Target, a PKD domain-containing protein from an unclassified Flavobacterium: MKKIATFIILGVVFFMTNSCGKDVEESIIDCLGETALASVKYAADPANPKKINFTYQYDGKGTLHSVKWTFGDGKTETVNGNTVSHIYETAGGYSAEGDAVVSINKSQCTLIHKKGVTVE

Starting nanobody, numbered sequentially along its chain: EVQLAESGGGLVEPGGSLRLSCAASGRTSGILAMGWGRQAPGKQRELVATITRRGTERYVDSVKGRFTISRDNAKNTVYLQMNSLKPEDTAVYYCNAFSRISPNRFRTSWGQGTQVTVSS

Modelled complex:
Amino acid sequence: MKKIATFIILGVVFFMTNSCGKDVEESIIDCLGETALASVKYAADPANPKKINFTYQYDGKGTLHSVKWTFGDGKTETVNGNTVSHIYETAGGYSAEGDAVVSINKSQCTLIHKKGVTVE
Amino acid sequence: EVQLAESGGGLVEPGGSLRLSCAASGRTSGILAMGWGRQAPGKQRELVATITRRGTERYVDSVKGRFTISRDNAKNTVYLQMNSLKPEDTAVYYCNAFSRISPNRFRTSWGQGTQVTVSS
Repeated sequence: MKKIATFIILGVVFFMTNSCGKDVEESIIDCLGETALASVKYAADPANPKKINFTYQYDGKGTLHSVKWTFGDGKTETVNGNTVSHIYETAGGYSAEGDAVVSINKSQCTLIHKKGVTVE
Repeated sequence: EVQLAESGGGLVEPGGSLRLSCAASGRTSGILAMGWGRQAPGKQRELVATITRRGTERYVDSVKGRFTISRDNAKNTVYLQMNSLKPEDTAVYYCNAFSRISPNRFRTSWGQGTQVTVSS
């Protein structure tokens, strides 16, 4: 983040430093709004209970560019769409994670959503 | 991880008031913003009110002037004062925390929810 423009007039510079924080704050507000419109969902494949179909659901006004999936069994996969299928070798509980790159207005955010997955 | 505990939901008559509380615990130092979402039966979850670490508040239009979000930074607790409640406000209300995990990487956490029912 840029720039404390001047330290020389410290009393005055405090005000300018606070003004720089507004751009970061607007990025936080933009990203936070999109977070509430995103979630990770899953369903087991009807034919194979160890095959899990994940969806990164994003209903916001921004653009979803990619999702990096971390499946909790040590494997990962990055897709340019919002869905992925993964076959777990062993039944059990896993913590799956979707790291979505989303852009909105002047902001770009990697939004991380986790979902507990029970594999039978 | 961040854990979120909501309280304060209940049954209230139209025109009444409720105050929701949400306490965050765990890895709270990374929390940049907290807020409240709600989900009515058959509807998508919507973000209702948010407040950033710096105190910037955001509301959806349907609750502006009726709901007030506030934050006690020392306790990592967020409150939602809900006044002039309408039957349309009936929903499960979820606390939300928006955390920085690393540069440009953000995670959202949701609580278990507290039911708010507005009916005569």

All structures and binding effects here were predicted by computation, and none was measured at the bench.

## Trial 1: F98L and T108V

Both replacements lay in CDR3 of the starting binder, which had no reliable placement from which to read contacts. Computed binding went up sharply, and the variant became the current lead.

Binder L98 rested against target I28, C31 and L32, and V108 against target L32, T35 and A36. Branched nonpolar side chains probably suited this largely hydrophobic helical face, though neither replacement could be credited alone.

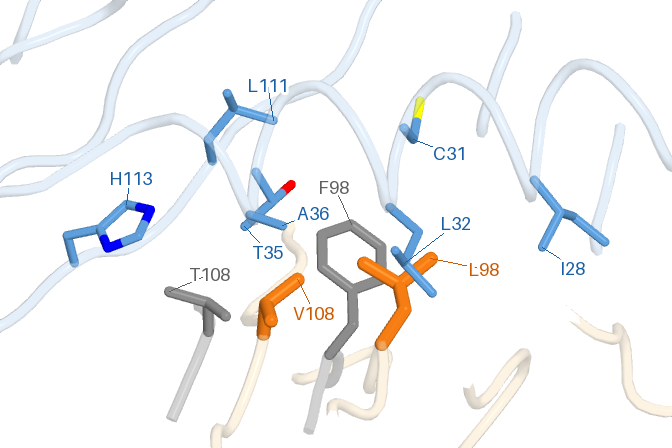
F98L and T108V by target I28, C31, L32, T35 and A36, with old side chains gray, new ones orange and target residues blue. Throughout, dashed lines are the polar contacts of just the one model drawn; a bond that most other predictions lack is treated as absent in the text.

## Trial 2: R58K, R100K and F106G

In CDR2, R58 formed salt bridges with target E26 and D30 and leaned on I29. In CDR3, R100 had no lasting contact, while F106 paired through backbone hydrogen bonds with target strand residues T110 and I112. The set was predicted to be very harmful.

No dependable complex emerged. Glycine may have made the pairing segment too flexible, but its effect was not isolated.

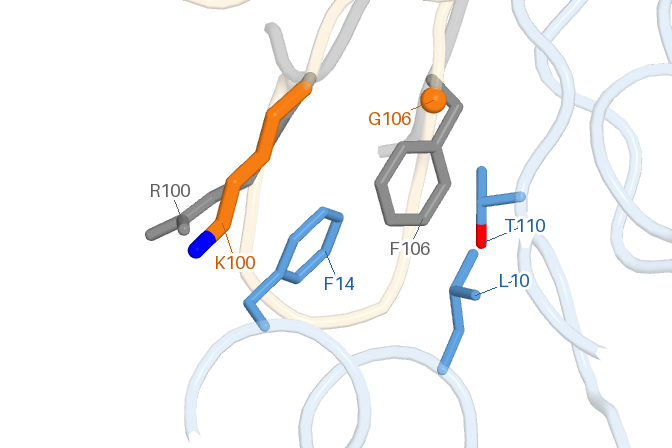
F106G and R100K overlaid on the earlier pose, with target L10, F14 and T110.

## Trial 3: T52K

Binder T52, in CDR2, hydrogen-bonded to target E25 and nestled against E25, I28 and I29. With lysine there, computed binding went down steeply.

The binder could no longer be placed with confidence. Despite the acidic neighbour, a long lysine probably did not fit where compact threonine had supplied both a hydroxyl and a methyl group.

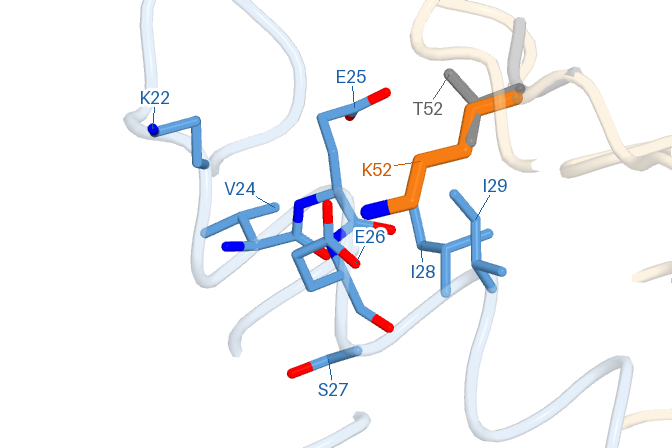
T52K overlaid on the earlier pose, near target E25, I28 and I29.

## Trial 4: L32E and F106L

The binder's L32, in CDR1, touched target I28, and F106 paired with the target strand. Together the replacements were predicted to be harmful.

Binder E32 still met target I28, and L106 kept the pairing while reaching target C31. The binder shifted, however, losing the T56 hydrogen bond to target E25 and the R58 salt bridge to target E26. A charge beside isoleucine was a plausible cause.

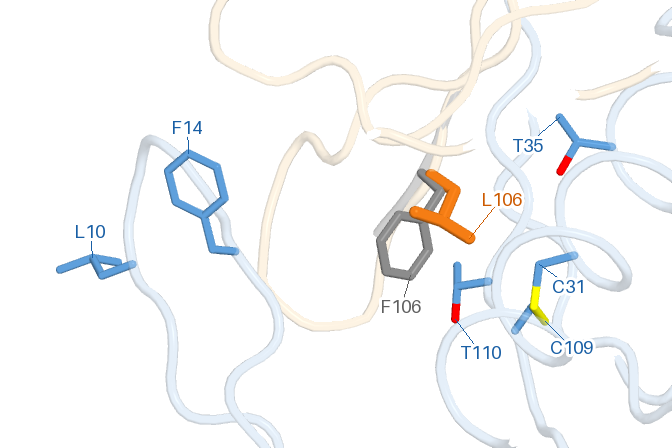
F106L with target C31, T35, C109 and T110.

## Trial 5: N96G, R105N and F106Y

In CDR3, N96 grazed target L32, and F106 paired with the strand. R105 made salt bridges to target E97 and D99 and lay against T110 and I112. Computed binding went down.

G96 had no stable contact, and N105 only brushed target Q108 and T110. In an altered pose, Y106 touched target I28 and paired with Q108 and T110. The lost salt bridges or the flexible glycine could have contributed.

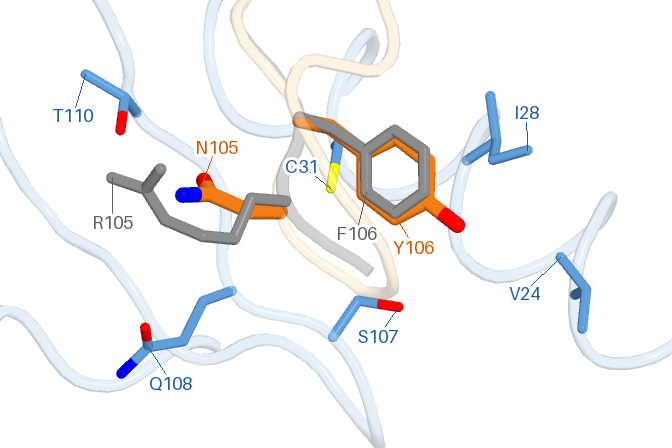
F106Y and R105N near target I28, Q108 and T110, with the old binder overlaid on the new pose.

## Trial 6: T52G and L98Q

Both binder residues faced the helix, T52 at target E25, I28 and I29, and L98 at target I28, C31 and L32. Replacing them was predicted to be severely harmful.

G52 made only glancing contacts, and Q98 retained just target L32. The binder moved and gained backbone hydrogen bonds to target E25, which apparently could not repay the lost nonpolar packing.

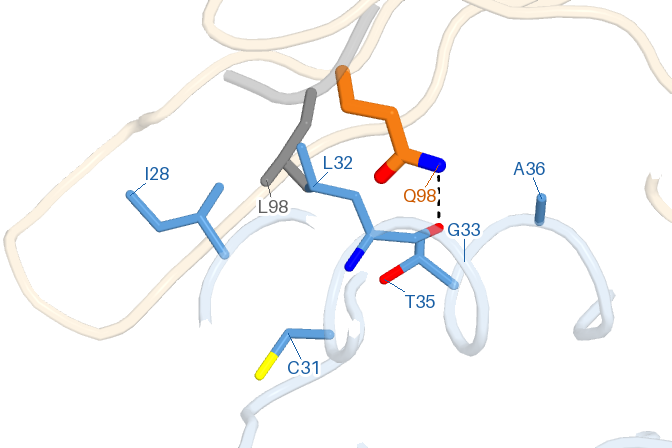
L98Q with target I28, C31 and L32.

## Trial 7: L32F, R58K and R107Q

Binder L32 contacted target I28, R58 bridged to target E26 and D30, and CDR3's R107 sat near the similarly charged target K114. Computed binding went far down.

There was no trustworthy pose to explain why. R58K had also appeared in trial 2, but was never tested alone.

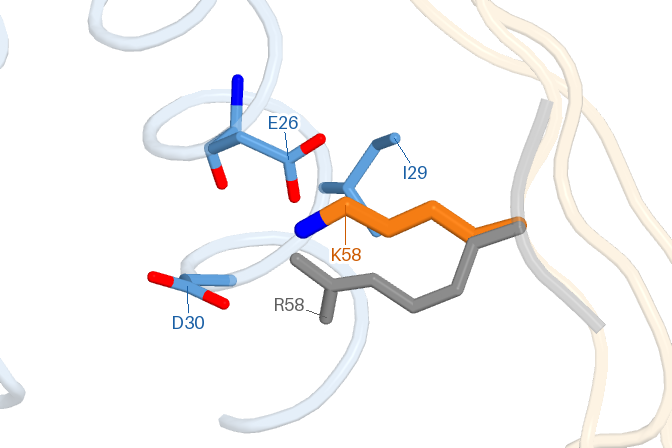
R58K overlaid on the earlier pose, with target E26, I29 and D30.

## Trial 8: R58S, R100I and F106L

In the current lead, R58 held two salt bridges, R100 had no regular partner, and F106 paired with the strand. The combination was predicted to be harmless but offered no gain, so it was not kept.

S58 still touched target I29, I100 stayed free, and L106 added target C31 to its backbone pairing. The salt bridges at position 58 seemed dispensable, unless the new packing had offset their loss.

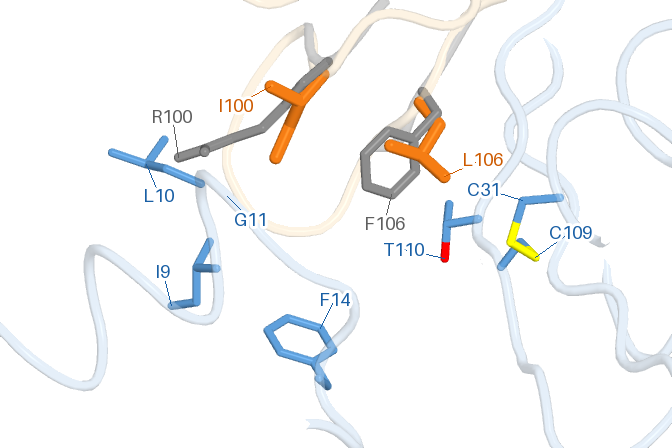
F106L and R100I with target F14, C31, C109 and T110.

## Trial 9: T52S, L98W and R100F

Binder T52 and L98 both pressed on the helix around target I28, whereas R100 was unengaged. A large drop in computed binding followed.

No reliable arrangement was found. Tryptophan may have crowded the helix, and serine lacked threonine's methyl group for packing.

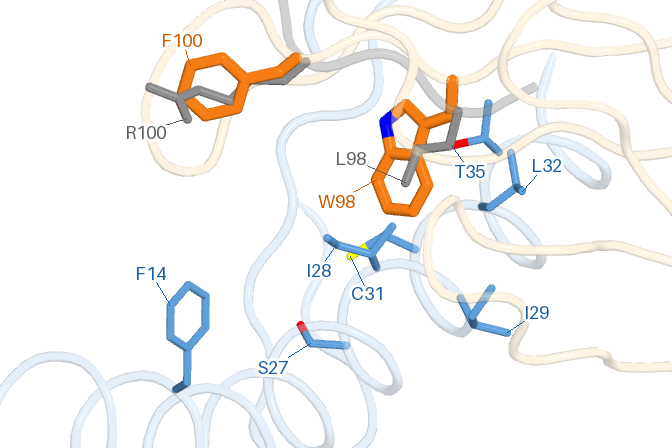
L98W and R100F with target I28, C31, L32 and T35.

## Trial 10: N96W

Binder N96 had only a faint contact with target L32. Tryptophan in its place was predicted to be very harmful.

W96 found no steady partner, and the binder shifted so that T52 lost target E25 and I28. The large ring probably disturbed how CDR3 sat, and with it the wider interface.

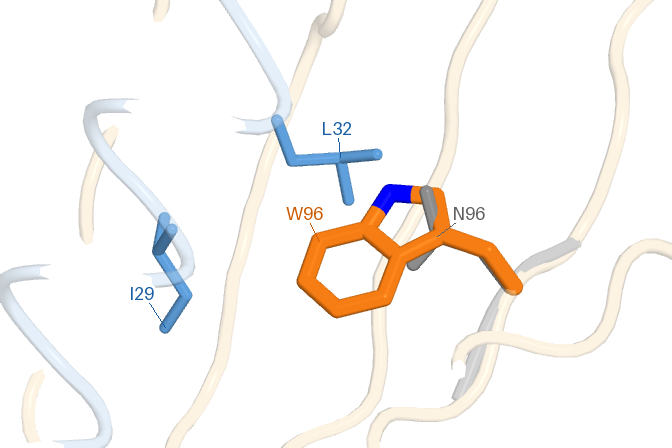
N96W near target I29 and L32, with the old binder overlaid on the new pose.

## Trial 11: R54Y

R54, in CDR2, lay against target E25. Computed binding went down with this replacement.

Y54 scarcely reached E25, and a change of pose removed the R58 salt bridge to target E26 and the N104 hydrogen bond to target T110. A rigid aromatic ring may have fitted this acidic spot poorly.

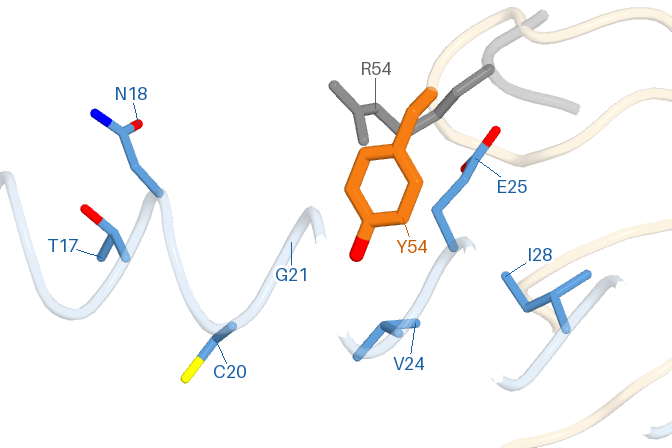
R54Y with target V24, E25 and I28.

## Trial 12: R54N, L98D and F106Y

Binder R54 met target E25, L98 covered target I28, C31 and L32, and F106 paired with the strand. The three replacements were predicted to be strongly harmful.

The complex had no dependable geometry. Aspartate was the likeliest culprit, since burying a charge against nonpolar residues is costly, but the trial did not separate the three.

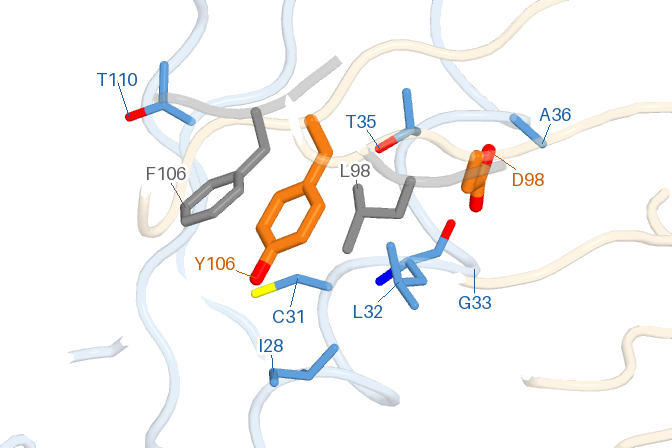
F106Y and L98D with target I28, C31, L32 and T110.

## Trial 13: I101V, N104R and R107K

Within CDR3, I101 touched target I112, N104 had a backbone hydrogen bond to target T110, and R107 was near target K114. Computed binding stayed about level, and the current lead was retained.

V101 kept its contact, R104 bonded backbone to backbone with target T110, and K107 skimmed target T35 and I112. Two conservative changes and a bond needing no particular side chain probably explained the tolerance.

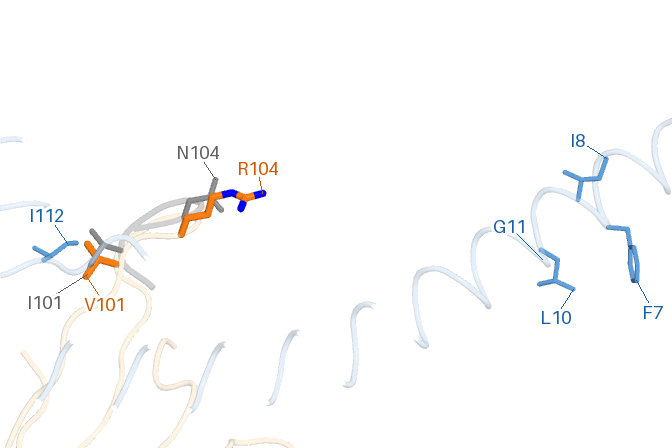
N104R and I101V with target F7, I8, L10 and I112.

## Trial 14: N96S, F106L and R107K

Binder N96 grazed target L32, F106 paired with the strand, and R107 neighboured target K114. Computed binding went down heavily.

No confident placement remained. Because F106L and R107K had each appeared in harmless combinations, suspicion fell on N96S, although a joint effect was possible.

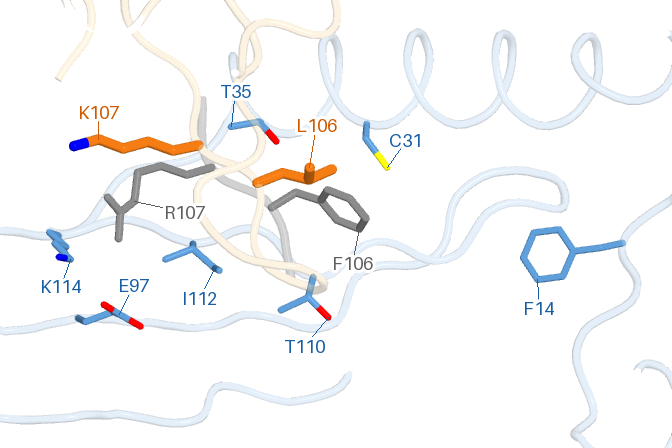
F106L and R107K with target C31, T110, I112 and K114.

## Trial 15: R54D

This replacement reversed the charge of binder R54, which rested on target E25. It was predicted to be very harmful.

The binder had no well-defined position afterwards. Repulsion between aspartate and target E25 was a reasonable explanation.

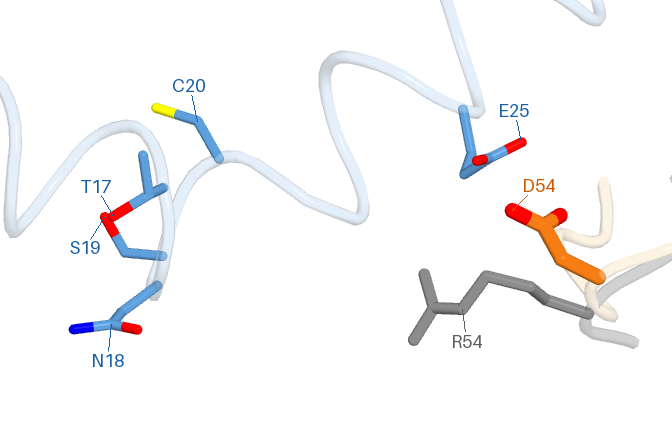
R54D with target T17, N18, C20 and E25.

## Trial 16: R54K and N104T

Binder R54 contacted target E25, and N104 had its backbone hydrogen bond to target T110. The pair sent computed binding far down.

K54 still met E25, but T104 only brushed target I8 and I9. As the binder moved, T52, T56 and R58 each lost a helix interaction. The contacts did not reveal which replacement had caused the movement.

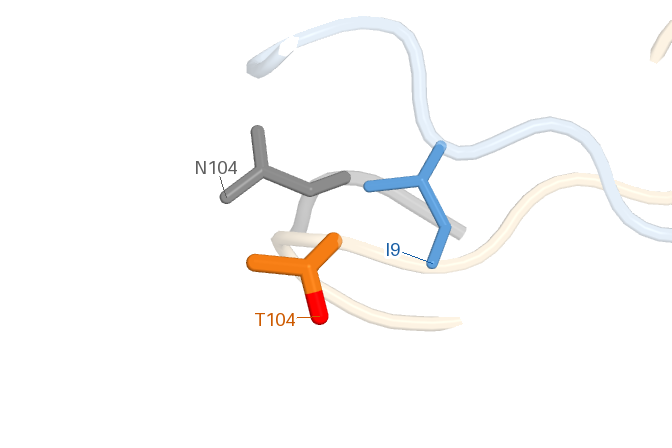
N104T near target I9, with the old binder overlaid on the new pose.

## Trial 17: F106Y

Binder F106, paired with target T110 and I112, gained a ring hydroxyl. This was predicted to be very helpful, and the variant became the current lead.

Y106 kept both backbone bonds and settled against target C31 and C109, spanning helix and strand. That packing apparently outweighed losses between binder N104 and target T110, R105 and target E97, and V108 and target L32. No hydrogen bond to the target explained the hydroxyl's role. In trials 5 and 12, the accompanying replacements had probably masked the benefit.

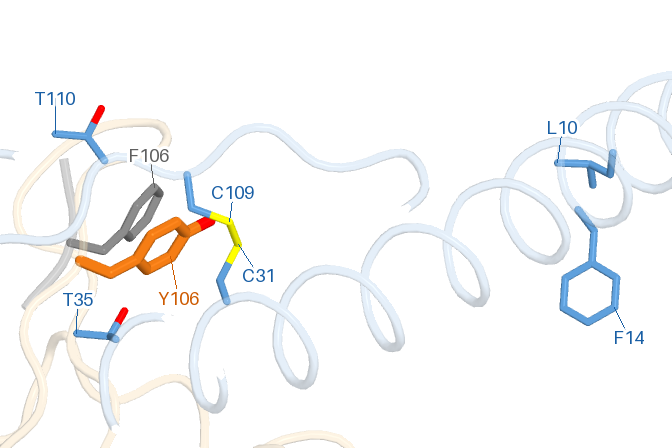
F106Y with target C31, T35, C109 and T110.

## Trial 18: R54A, R58Y and R105N

Binder R54 touched target E25, and R58 bridged to target E26 and D30 while contacting I29. R105 bridged to target D99 and lay on T110 and I112. Computed binding went up, making this variant the current lead.

Y58 hydrogen-bonded to target E25 and kept I29, while A54 and N105 made only slight contacts. The binder shifted, with N104 pairing to target Q108, T50 reaching target L32 and Y106 reaching target S27. The new fit seemingly compensated for the salt bridges, though no single replacement could be credited.

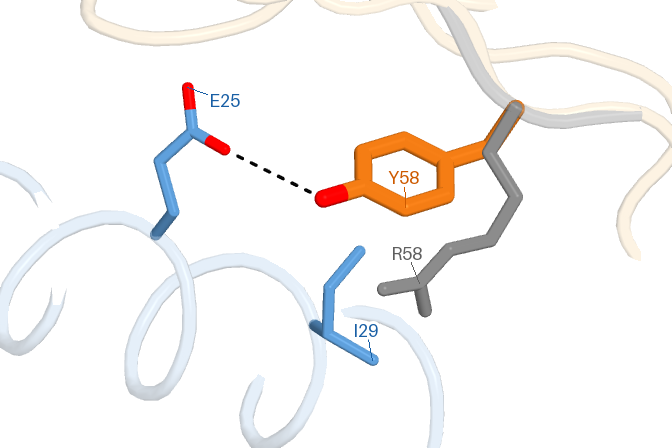
R58Y near target E25 and I29, with the old binder overlaid on the new pose.

## Final design

The best design came from trial 18 and carried R54A, R58Y, F98L, R105N, F106Y and T108V. Its interface was confidently modelled, and its computed binding was far above that of the start.

Final sequence: EVQLAESGGGLVEPGGSLRLSCAASGRTSGILAMGWGRQAPGKQRELVATITRAGTEYYVDSVKGRFTISRDNAKNTVYLQMNSLKPEDTAVYYCNALSRISPNNYRVSWGQGTQVTVSS

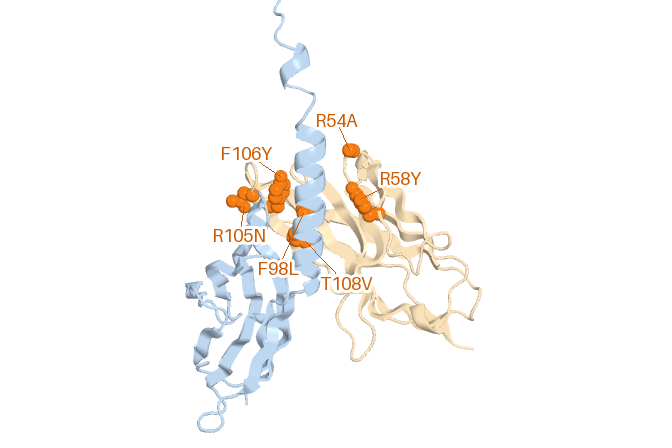
The final complex, with the target pale blue, the binder pale orange and side chains differing from the start as orange spheres.

## What the predictions favored

On the target helix, the predictions favored moderately sized nonpolar side chains. Binder L98 covered target I28 and L32, and V108 covered target C31 and T35, supported by binder L32, A33, L47, T50 and W110. Target E25 was met by neutral hydrogen-bonding residues: a compact T52, along with T56 and Y58.

Along the target strand, they favored backbone pairing of binder N104, Y106 and V108 with target Q108, T110 and I112. Tyrosine at 106, which also packed against the helix, gave the only predicted gain traced to a single replacement. Salt bridges from binder positions 58 and 105 were not required.

The clearest things to avoid in the binder were lysine at 52, aspartate or tyrosine at 54, and tryptophan at 96, each predicted to be harmful alone. Evidence from combinations also argued, less firmly, against shrinking T52 or N96, replacing L32 with glutamate or phenylalanine, and placing a polar, charged or very bulky residue at 98.